User: What surface does this antibody Fv cover on its target, a substrate-binding domain-containing protein from Pseudomonadota?

Target: MKNIKLLGSAMLVSLALFSQSSLAKEYKIGASLLTQQHPFYIDLANAMKEEAKKDNVNLSVSIANQDLNKQLSDVEDFITKKVDAIIVSPVDSKGVQAAIIKADKAGIPVITVDVAAEGVPVVSHVATG

Starting design: VH: QVQLVQSGAEVKKPGASVKVSCKVSGYNSKYSAIHWVRQAPGKGLEWMGGFISVIRLRIYAQKFQGRVTMTEDTSTDTAYMELSSLRSEDTAVYYCATSRVRHLFDTRFDPWGQGTLVTVSS VL: QSVVTQPPSVSAAPGQKVTISCSGSSSNIGALAVSWYQQLPGTAPKLLIYDNKPSSSGIPDRFSGSKSGTSATLGITGLQTGDEADYYCGTGDISTLSAVFGGGTKLTVL

Structure prediction before any mutation:
């Protein structure tokens, strides 16, 4: 199917019912995505934004634009803000590793998005600690 | 170590809803997600959706959009899958499974619950 | 729509080798790691292989995985009657933001 952007958009976040009583605290999530020029990252960002509307979630999305220094700064900012979780699409798996370790030491879980597909910049898988 | 124990078999009529529970014992990882997979009699595995609770992200398979809800109760370590507007073709064994992953689309599922048979008949 | 396909069945005698194929696309097998599951009759699936490697030290060496392009393969050598089961490949799909399973392959050990 060649028009996956349309189907990908249609497959966005479902209307999940969320119990208000289990989330009194605002949950903060920081995301540093590799690019916004591939439909996958657009669809992922939209899915996260739709879920944040349904929950008590403060979502901050930053686009690294394949710039490692930008991404390191994004992660440092998220650590400083004391976010509850970080999503990173690594510009460079080795280059971002120290920042991931720093977040982990601060008690902030980091989830990576590392895909190898045509039209998606190649990244290396981040080794788990 | 981690075990998933699901609720018992259910018989439902078309148009009803079912809510299957999945109690997690020994579950302690911030990097865990609960997924739901069903298997109709004599058929293959079909992923329904997942909840990656650490990032508060629910993703449902398009086929089930609008009919499925996945929730968790952290006070009881129990995940739930509710499927509404049941049809006869929803007759299946429903599994919960964990993925313990640092990667969002790492779909290695281990362990699995024992399965819950849901029968939809008039 | 992603489609990941497997042959519906394979068979071989005890002691022989079989391979089970899993064919997908650039949005699934070509983009993400592949898992293989064994489902014995009447039981839940069990993870055997992740990213071409045994999922744990308890998985016998005679189970192996490989991947080339948009295809993945499960290899089983030294077949035993206890290997008779259904086998599924699974992966993610970046075009649909989902997980996907192959249709399954019934292995019969004759």
């Amino acid at each position: 199917m060649k028009n996956i952007k349309l189907l990908g958009s249609a497959m966005l976040v479902s209307l999940a019912l969320f119990s208000q009583s289990s989330l009194a605290k605002e949950y903060k999530i920081g995301a540093s995505l590799l690019t916004q020029q591939h439909p996958f990252y657009i669809d992922l960002a939209n899915a996260m934004k739709e879920e944040a509307k349904k929950d008590n979630v403060n979502l901050s999305v930053s686009i690294a634009n394949q710039d490692l220094n930008k991404q390191l700064s994004d992660v440092e900012d998220f650590i400083t803000k004391k976010v509850d979780a970080i999503i990173v699409s690594p510009v460079d798996s080795k280059g971002v590793q120290a920042a991931i370790i720093k977040a982990d030491k601060a008690g902030i879980p980091v989830i990576t998005v590392d895909v190898a597909a045509e039209g998606v910049p190649v990244v290396s898988h981040v080794a788990t600690g | 170590q981690v075990q998933l124990v699901q609720s018992g078999a259910e018989v439902k009529k078309p148009g009803a809803s079912v809510k299957v529970s999945c109690k997690v014992s020994g579950y302690n990882s911030k990097y865990s997600a609960i997924h739901w997979v069903r298997q109709a009699p004599g058929k293959g595995l079909e992923w329904m959706g997942g909840f990656i609770s650490v990032i508060r992200l629910r993703i449902y398979a398009q086929k089930f959009q609008g009919r499925v809800t996945m929730t968790e109760d952290t006070s009881t370590d129990t995940a739930y899958m509710e499927l509404s507007s049941l049809r006869s073709e929803d007759t299946a064994v429903y599994y919960c499974a964990t993925s313990r992953v640092r990667h969002l689309f790492d779909t290695r599922f281990d362990p699995w619950g024992q399965g819950t048979l849901v029968t939809v008949s008039s | 729509q992603s489609v990941v396909t497997q042959p519906p069945s394979v068979s071989a005698a005890p002691g022989q080798k079989v391979t089970i194929s899993c064919s997908g696309s650039s949005s699934n097998i070509g983009a993400l790691a592949v898992s293989w599951y064994q489902q014995l009759p009447g039981t839940a699936p069990k993870l055997l292989i992740y990213d071409n490697k045994p999922s744990s030290s308890g998985i016998p060496d005679r189970f192996s995985g490989s991947k080339s392009g948009t295809s993945a393969t499960l290899g089983i050598t030294g077949l035993q009657t206890g290997d008779e089961a259904d086998y599924y490949c699974g992966t993610g799909d970046i075009s649909t933001l989902s997980a996907v399973f192959g249709g399954g392959t019934k292995l019969t050990v004759l």

Advisor: It covers a largely hydrophobic patch of strands, helices and loops, including Phe40, Leu44, Ile87 and Ile111, along with acidic Glu51, Asp55 and Asp104. Antibody residues carry H: (heavy) or L: (light) and are numbered sequentially along each chain; target residues have no prefix. All structures and outcomes here are computed, with no experimental support.

User: Is binding preserved, improved, or reduced following H:arginine 56 to lysine and H:valine 101 to alanine?

Advisor: Improved, in the prediction, so this becomes the current lead. H:Lys56 keeps arginine's contacts with Tyr27 and Val57 and adds Ile29, while H:Ala101 gives up only a glancing touch on Ile111. H:Ile55 moves from Ile87 to Ile111, and some packing on Glu51 and Asp43 disappears. Lysine's slimmer tip may fit better, but neither mutation is tested alone.

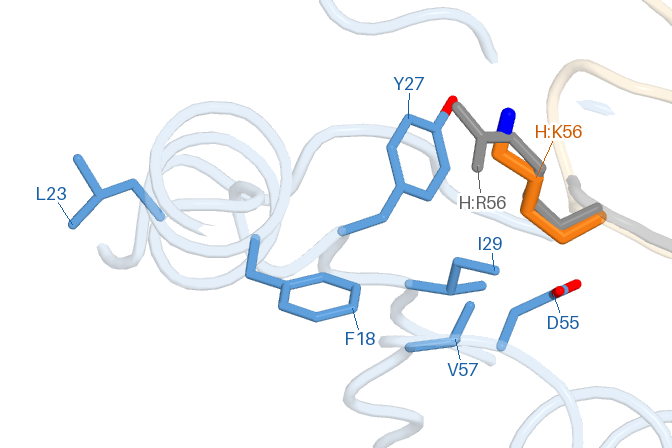
H:arginine 56 to lysine near Tyr27, Ile29 and Val57, with the old side chain gray, the new orange and target residues blue. Dashes in these pictures mark polar contacts in a single prediction; the description keeps to bonds found in a majority of the models.

User: Does the variant with H:isoleucine 52 to valine, H:isoleucine 55 to leucine, H:lysine 56 to histidine and H:histidine 103 to arginine outperform the current lead?

Advisor: Yes, it is predicted to, and all four carry forward. H:His56 trades Ile29 for packing and a hydrogen bond with Asp55, and H:Leu55 reaches both Ile87 and Ile111. The packing on Glu51 and Asp43 returns. H:Val52 and H:Arg103 make little or no contact, so the other two are likelier contributors.

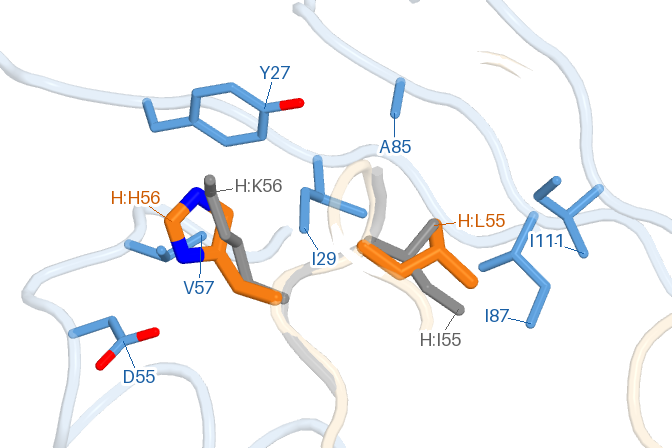
H:lysine 56 to histidine and H:isoleucine 55 to leucine near Asp55, Ile87 and Ile111.

User: Up, down, or flat: binding after H:histidine 56 to arginine, H:leucine 57 to phenylalanine, H:arginine 102 to glutamate and L:leucine 32 to phenylalanine?

Advisor: Far down, as modelled. H:Arg56 loses the Asp55 hydrogen bond, and H:Glu102 keeps its backbone bonds to Thr112 but cannot form a salt bridge with the like-charged Asp104. H:Phe57 adds Leu44 and Ala47, apparently without compensating, and L:Phe32 stays on Val115.

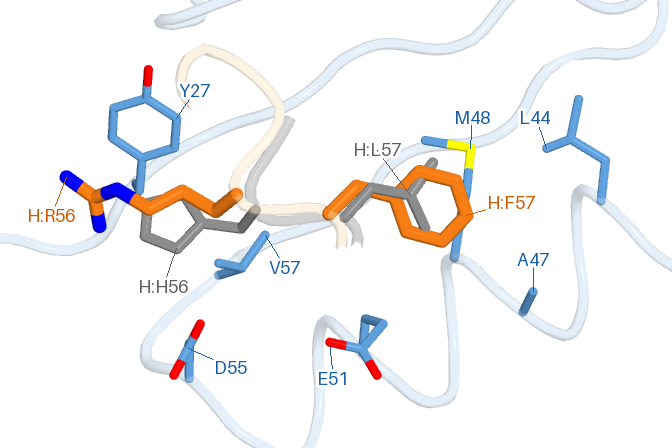
H:histidine 56 to arginine and H:leucine 57 to phenylalanine near Tyr27, Met48 and Asp55.

User: What happens to binding following H:leucine 104 to isoleucine, L:alanine 31 to threonine and L:isoleucine 94 to glycine?

Advisor: Predicted binding is greatly reduced, and the antibody shifts. H:Ile104 exchanges Leu44 for Ile111, and L:Thr31 replaces a backbone-to-backbone bond with Ala116 by a side-chain one. L:Gly94, lacking a side chain, loses Phe40 and only grazes Val115.

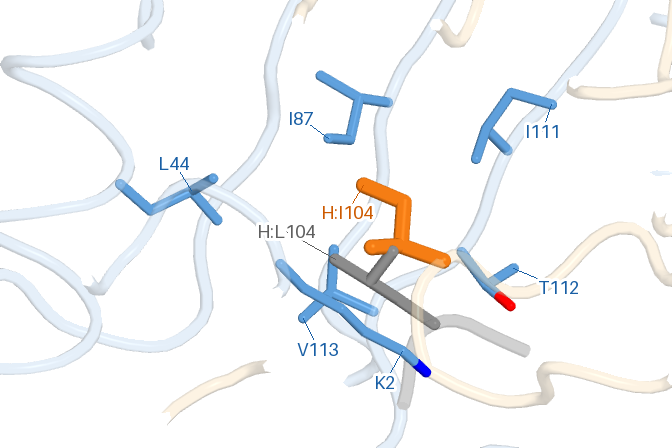
H:leucine 104 to isoleucine near Leu44, Ile111 and Val113.

User: Does combining H:lysine 30 to isoleucine, H:valine 54 to isoleucine, H:histidine 56 to tyrosine and L:isoleucine 94 to valine beat the current lead?

Advisor: No, it is predicted to underperform badly. H:Ile30 and H:Ile54 keep the old contacts, but the bulkier H:Tyr56 rests against Asp55 without a hydrogen bond, the shorter L:Val94 loses Val115, and the antibody settles differently.

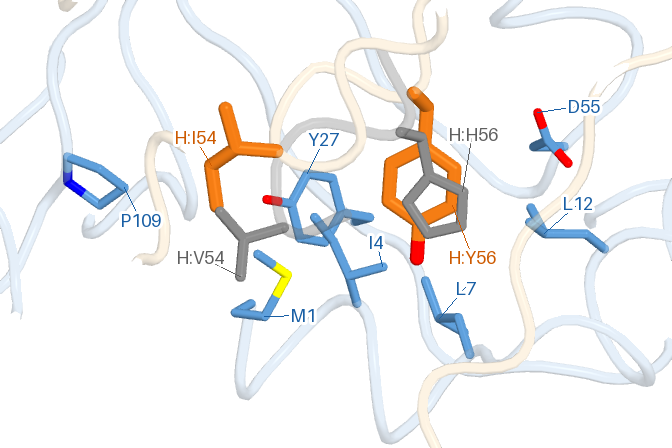
H:histidine 56 to tyrosine and H:valine 54 to isoleucine near Tyr27, Asp55 and Pro109.

User: Up, down, or flat after H:arginine 102 to tryptophan, H:leucine 104 to serine and L:alanine 31 to phenylalanine?

Advisor: Sharply down in the prediction, with no reliable placement from which to read contacts. Removing the charge that pairs with Asp104 and the hydrophobic side chain against Leu44 and Val113 plausibly contributes.

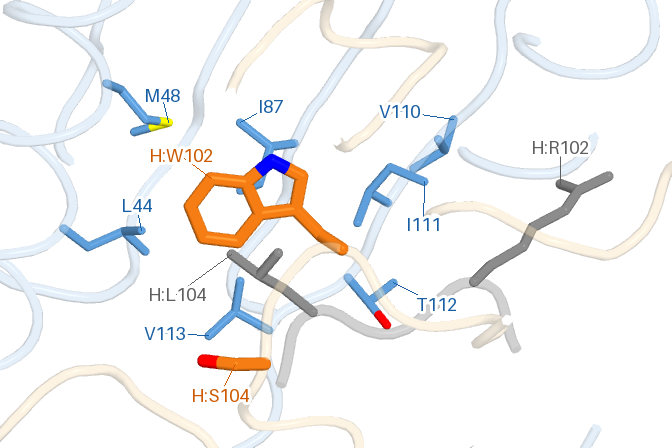
H:arginine 102 to tryptophan and H:leucine 104 to serine, overlaid on the earlier pose near Leu44, Thr112 and Val113.

User: How does binding fare following H:leucine 55 to methionine, H:leucine 57 to phenylalanine, L:alanine 31 to leucine and L:leucine 97 to alanine?

Advisor: It is predicted to be much reduced. All four positions touch the target in the current lead, so reshaping them may spoil the fit, but the variant's position is too uncertain to tell.

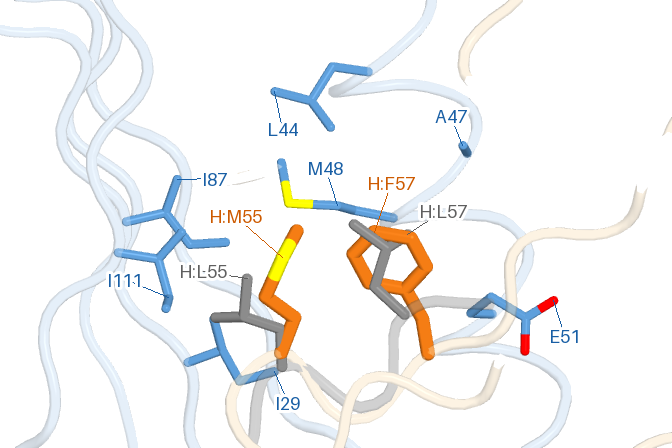
H:leucine 55 to methionine and H:leucine 57 to phenylalanine near Met48, Ile87 and Ile111.

User: Does the variant with H:tyrosine 31 to glycine, H:valine 54 to isoleucine, H:histidine 56 to arginine and H:arginine 103 to serine outperform the current lead?

Advisor: No, its computed binding is weaker. H:Gly31 has no ring to lay on Pro109, H:Arg56 loses Asp55, and the unchanged H:Arg102 loses its Asp104 salt bridge. H:Ile54 keeps valine's contacts, and H:Ser103 stays peripheral.

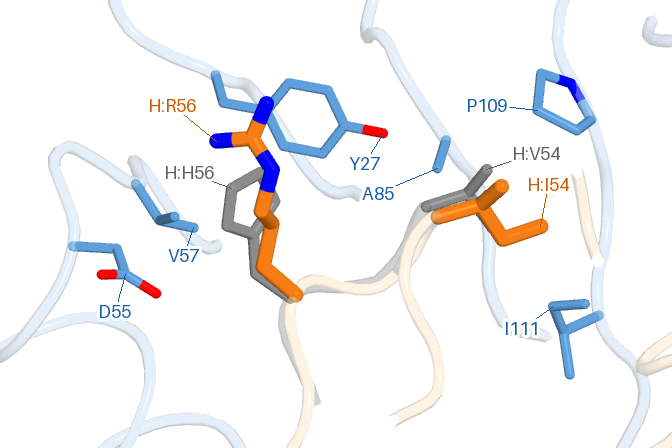
H:valine 54 to isoleucine and H:histidine 56 to arginine near Tyr27, Asp55 and Pro109.

User: Up, down, or flat after H:leucine 55 to glycine, H:leucine 57 to arginine, H:leucine 104 to isoleucine and L:aspartate 51 to phenylalanine?

Advisor: Far down, by prediction, and no trustworthy complex emerges. Glycine presumably uncovers Ile87 and Ile111, while arginine brings charge to where leucine meets Met48.

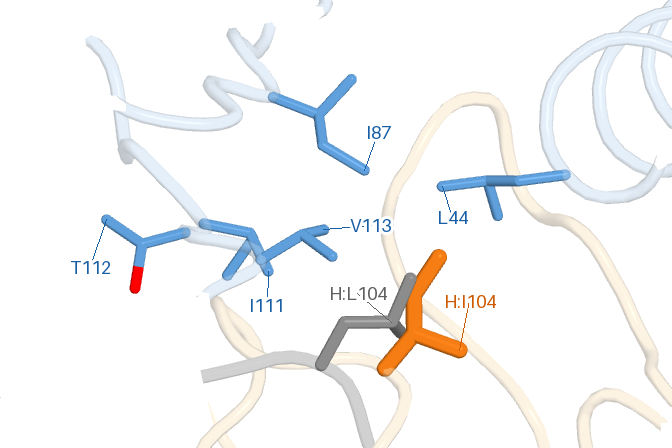
H:leucine 104 to isoleucine, overlaid on the earlier pose near Leu44 and Val113.

User: Is binding preserved, improved, or reduced following H:tyrosine 31 to leucine and H:histidine 56 to valine?

Advisor: Greatly reduced, as modelled. H:Leu31 loses Pro109, and H:Val56 keeps histidine's packing but has no polar group for Asp55. Some Glu51 contacts also go, and a new salt bridge from H:Arg103 to Asp114 does not rescue the variant.

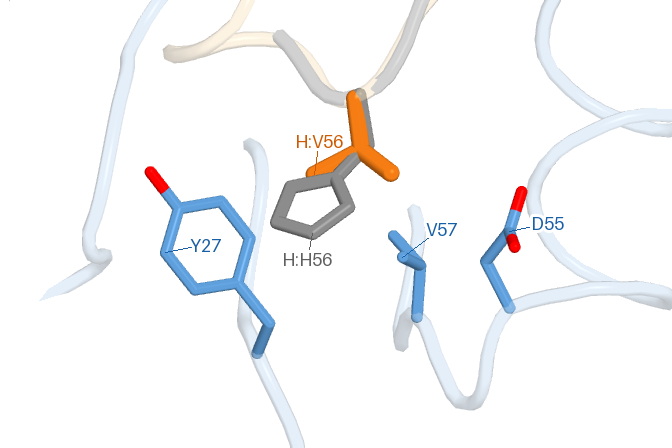
H:histidine 56 to valine near Tyr27, Asp55 and Val57.

User: Does combining H:serine 53 to proline, H:arginine 108 to aspartate and L:alanine 33 to tyrosine beat the current lead?

Advisor: Yes, it outperforms in the prediction and becomes the current lead. Contacts do not explain this: H:Pro53 just brushes Tyr27, and the others have no stable target contact before or after. Proline might steady its loop, but this trial cannot separate the mutations.

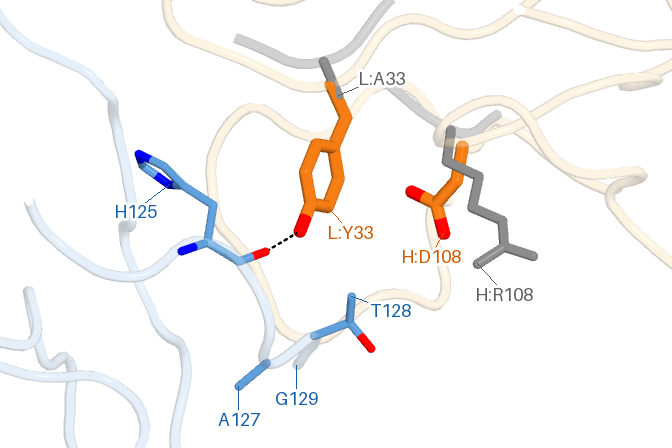
L:alanine 33 to tyrosine and H:arginine 108 to aspartate, shown with His125, Ala127 and Thr128.

User: Up, down, or flat after H:leucine 55 to isoleucine and L:glycine 30 to alanine?

Advisor: About flat, as computed, so neither is kept. H:Ile55 covers Ile87 and Ile111 as leucine does, and L:Ala30 only skims Ala116, like glycine. Extra packing on Ile111 from H:Val52 and H:Leu104 brings no evident gain.

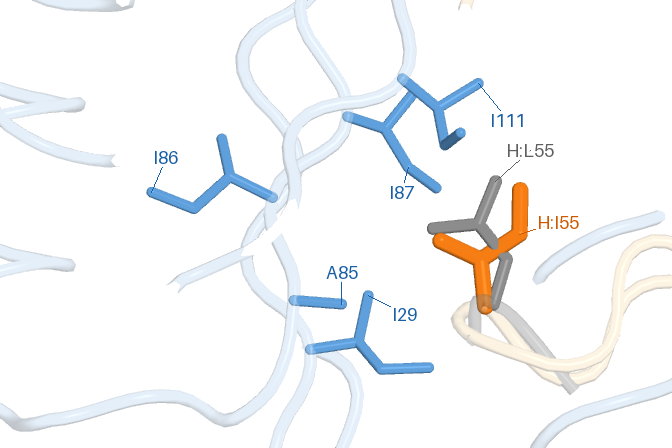
H:leucine 55 to isoleucine near Ile87 and Ile111.

User: What happens to binding following H:leucine 104 to isoleucine and L:leucine 32 to arginine?

Advisor: It is predicted to be reduced. H:Ile104 again misses Leu44, perhaps because it branches closer to the backbone. L:Arg32 swaps packing on Val115 for a hydrogen bond to the Asp114 backbone. Either hydrophobic loss could matter.

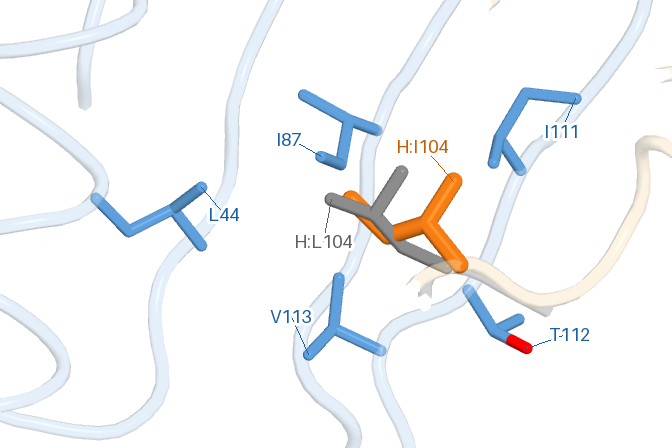
H:leucine 104 to isoleucine near Leu44, Thr112 and Val113.

User: Does the variant with H:histidine 56 to arginine and L:leucine 97 to glycine outperform the current lead?

Advisor: No, its predicted binding is far weaker. H:Arg56 retains only Tyr27, and L:Gly97 lets go of Phe40 and Asp43. The antibody moves, and H:Arg58 loses its salt bridge to Asp55.

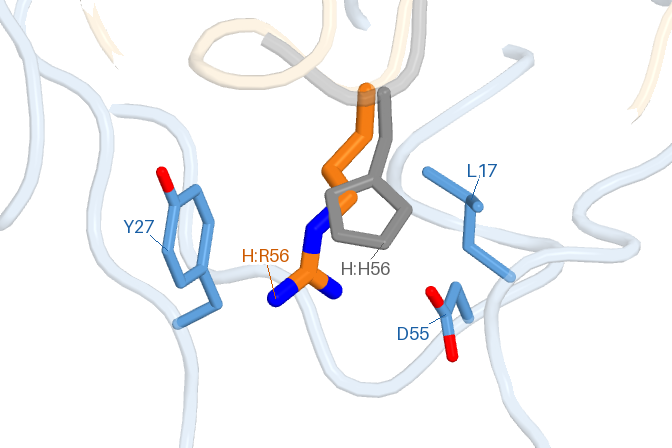
H:histidine 56 to arginine near Tyr27 and Asp55, with the old binder overlaid on the new pose.

User: Up, down, or flat after H:arginine 58 to tyrosine, H:arginine 102 to serine and L:isoleucine 94 to valine?

Advisor: Steeply down in the prediction, with no dependable binding geometry. The mutations remove the positive partners of Glu51, Asp55 and Asp104, a likely but unproven cause.

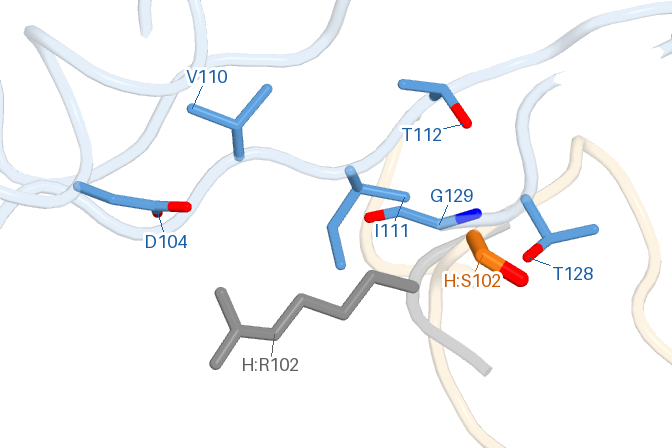
H:arginine 102 to serine, overlaid on the earlier pose near Asp104 and Thr112.

User: Which design is best overall, and what does this target want?

Advisor: The best predicted binder, far ahead of the start, is: VH: QVQLVQSGAEVKKPGASVKVSCKVSGYNSKYSAIHWVRQAPGKGLEWMGGFVPVLHLRIYAQKFQGRVTMTEDTSTDTAYMELSSLRSEDTAVYYCATSRARRLFDTDFDPWGQGTLVTVSS VL: QSVVTQPPSVSAAPGQKVTISCSGSSSNIGALYVSWYQQLPGTAPKLLIYDNKPSSSGIPDRFSGSKSGTSATLGITGLQTGDEADYYCGTGDISTLSAVFGGGTKLTVL

It carries H:Val52, H:Pro53, H:Leu55, H:His56, H:Ala101, H:Arg103, H:Asp108 and L:Tyr33.

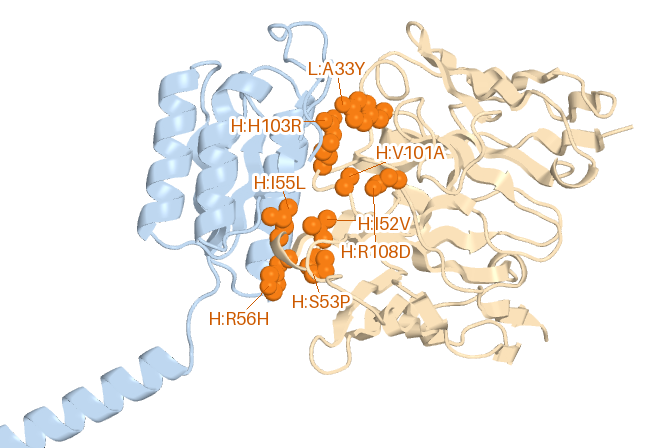
The final complex, with the target pale blue, the binder pale orange and side chains that differ from the start as orange spheres.

Because the mutations come in groups, individual preferences are inferences. The predictions favor hydrophobic cover: leucine or isoleucine at H:55 on Ile87 and Ile111, H:Tyr31 and H:Val54 on Pro109, H:Leu57 on Met48, and H:Leu104 on Leu44 and Val113. H:Phe105, L:Ile94 and L:Leu97 gather around Phe40, and L:Leu32 covers Val115.

They also favor partners for the acidic residues: H:His56 hydrogen bonding to Asp55, H:Arg58 pairing with Glu51 and Asp55, and H:Arg102 with Asp104. Backbone hydrogen bonds to Tyr27, Thr112 and Ala116 complete the interface. The predictions disfavor combinations that replace H:His56 or H:Tyr31, remove either arginine's charge, alter the branching of H:Leu104, or turn hydrophobic contact residues into glycine or polar ones.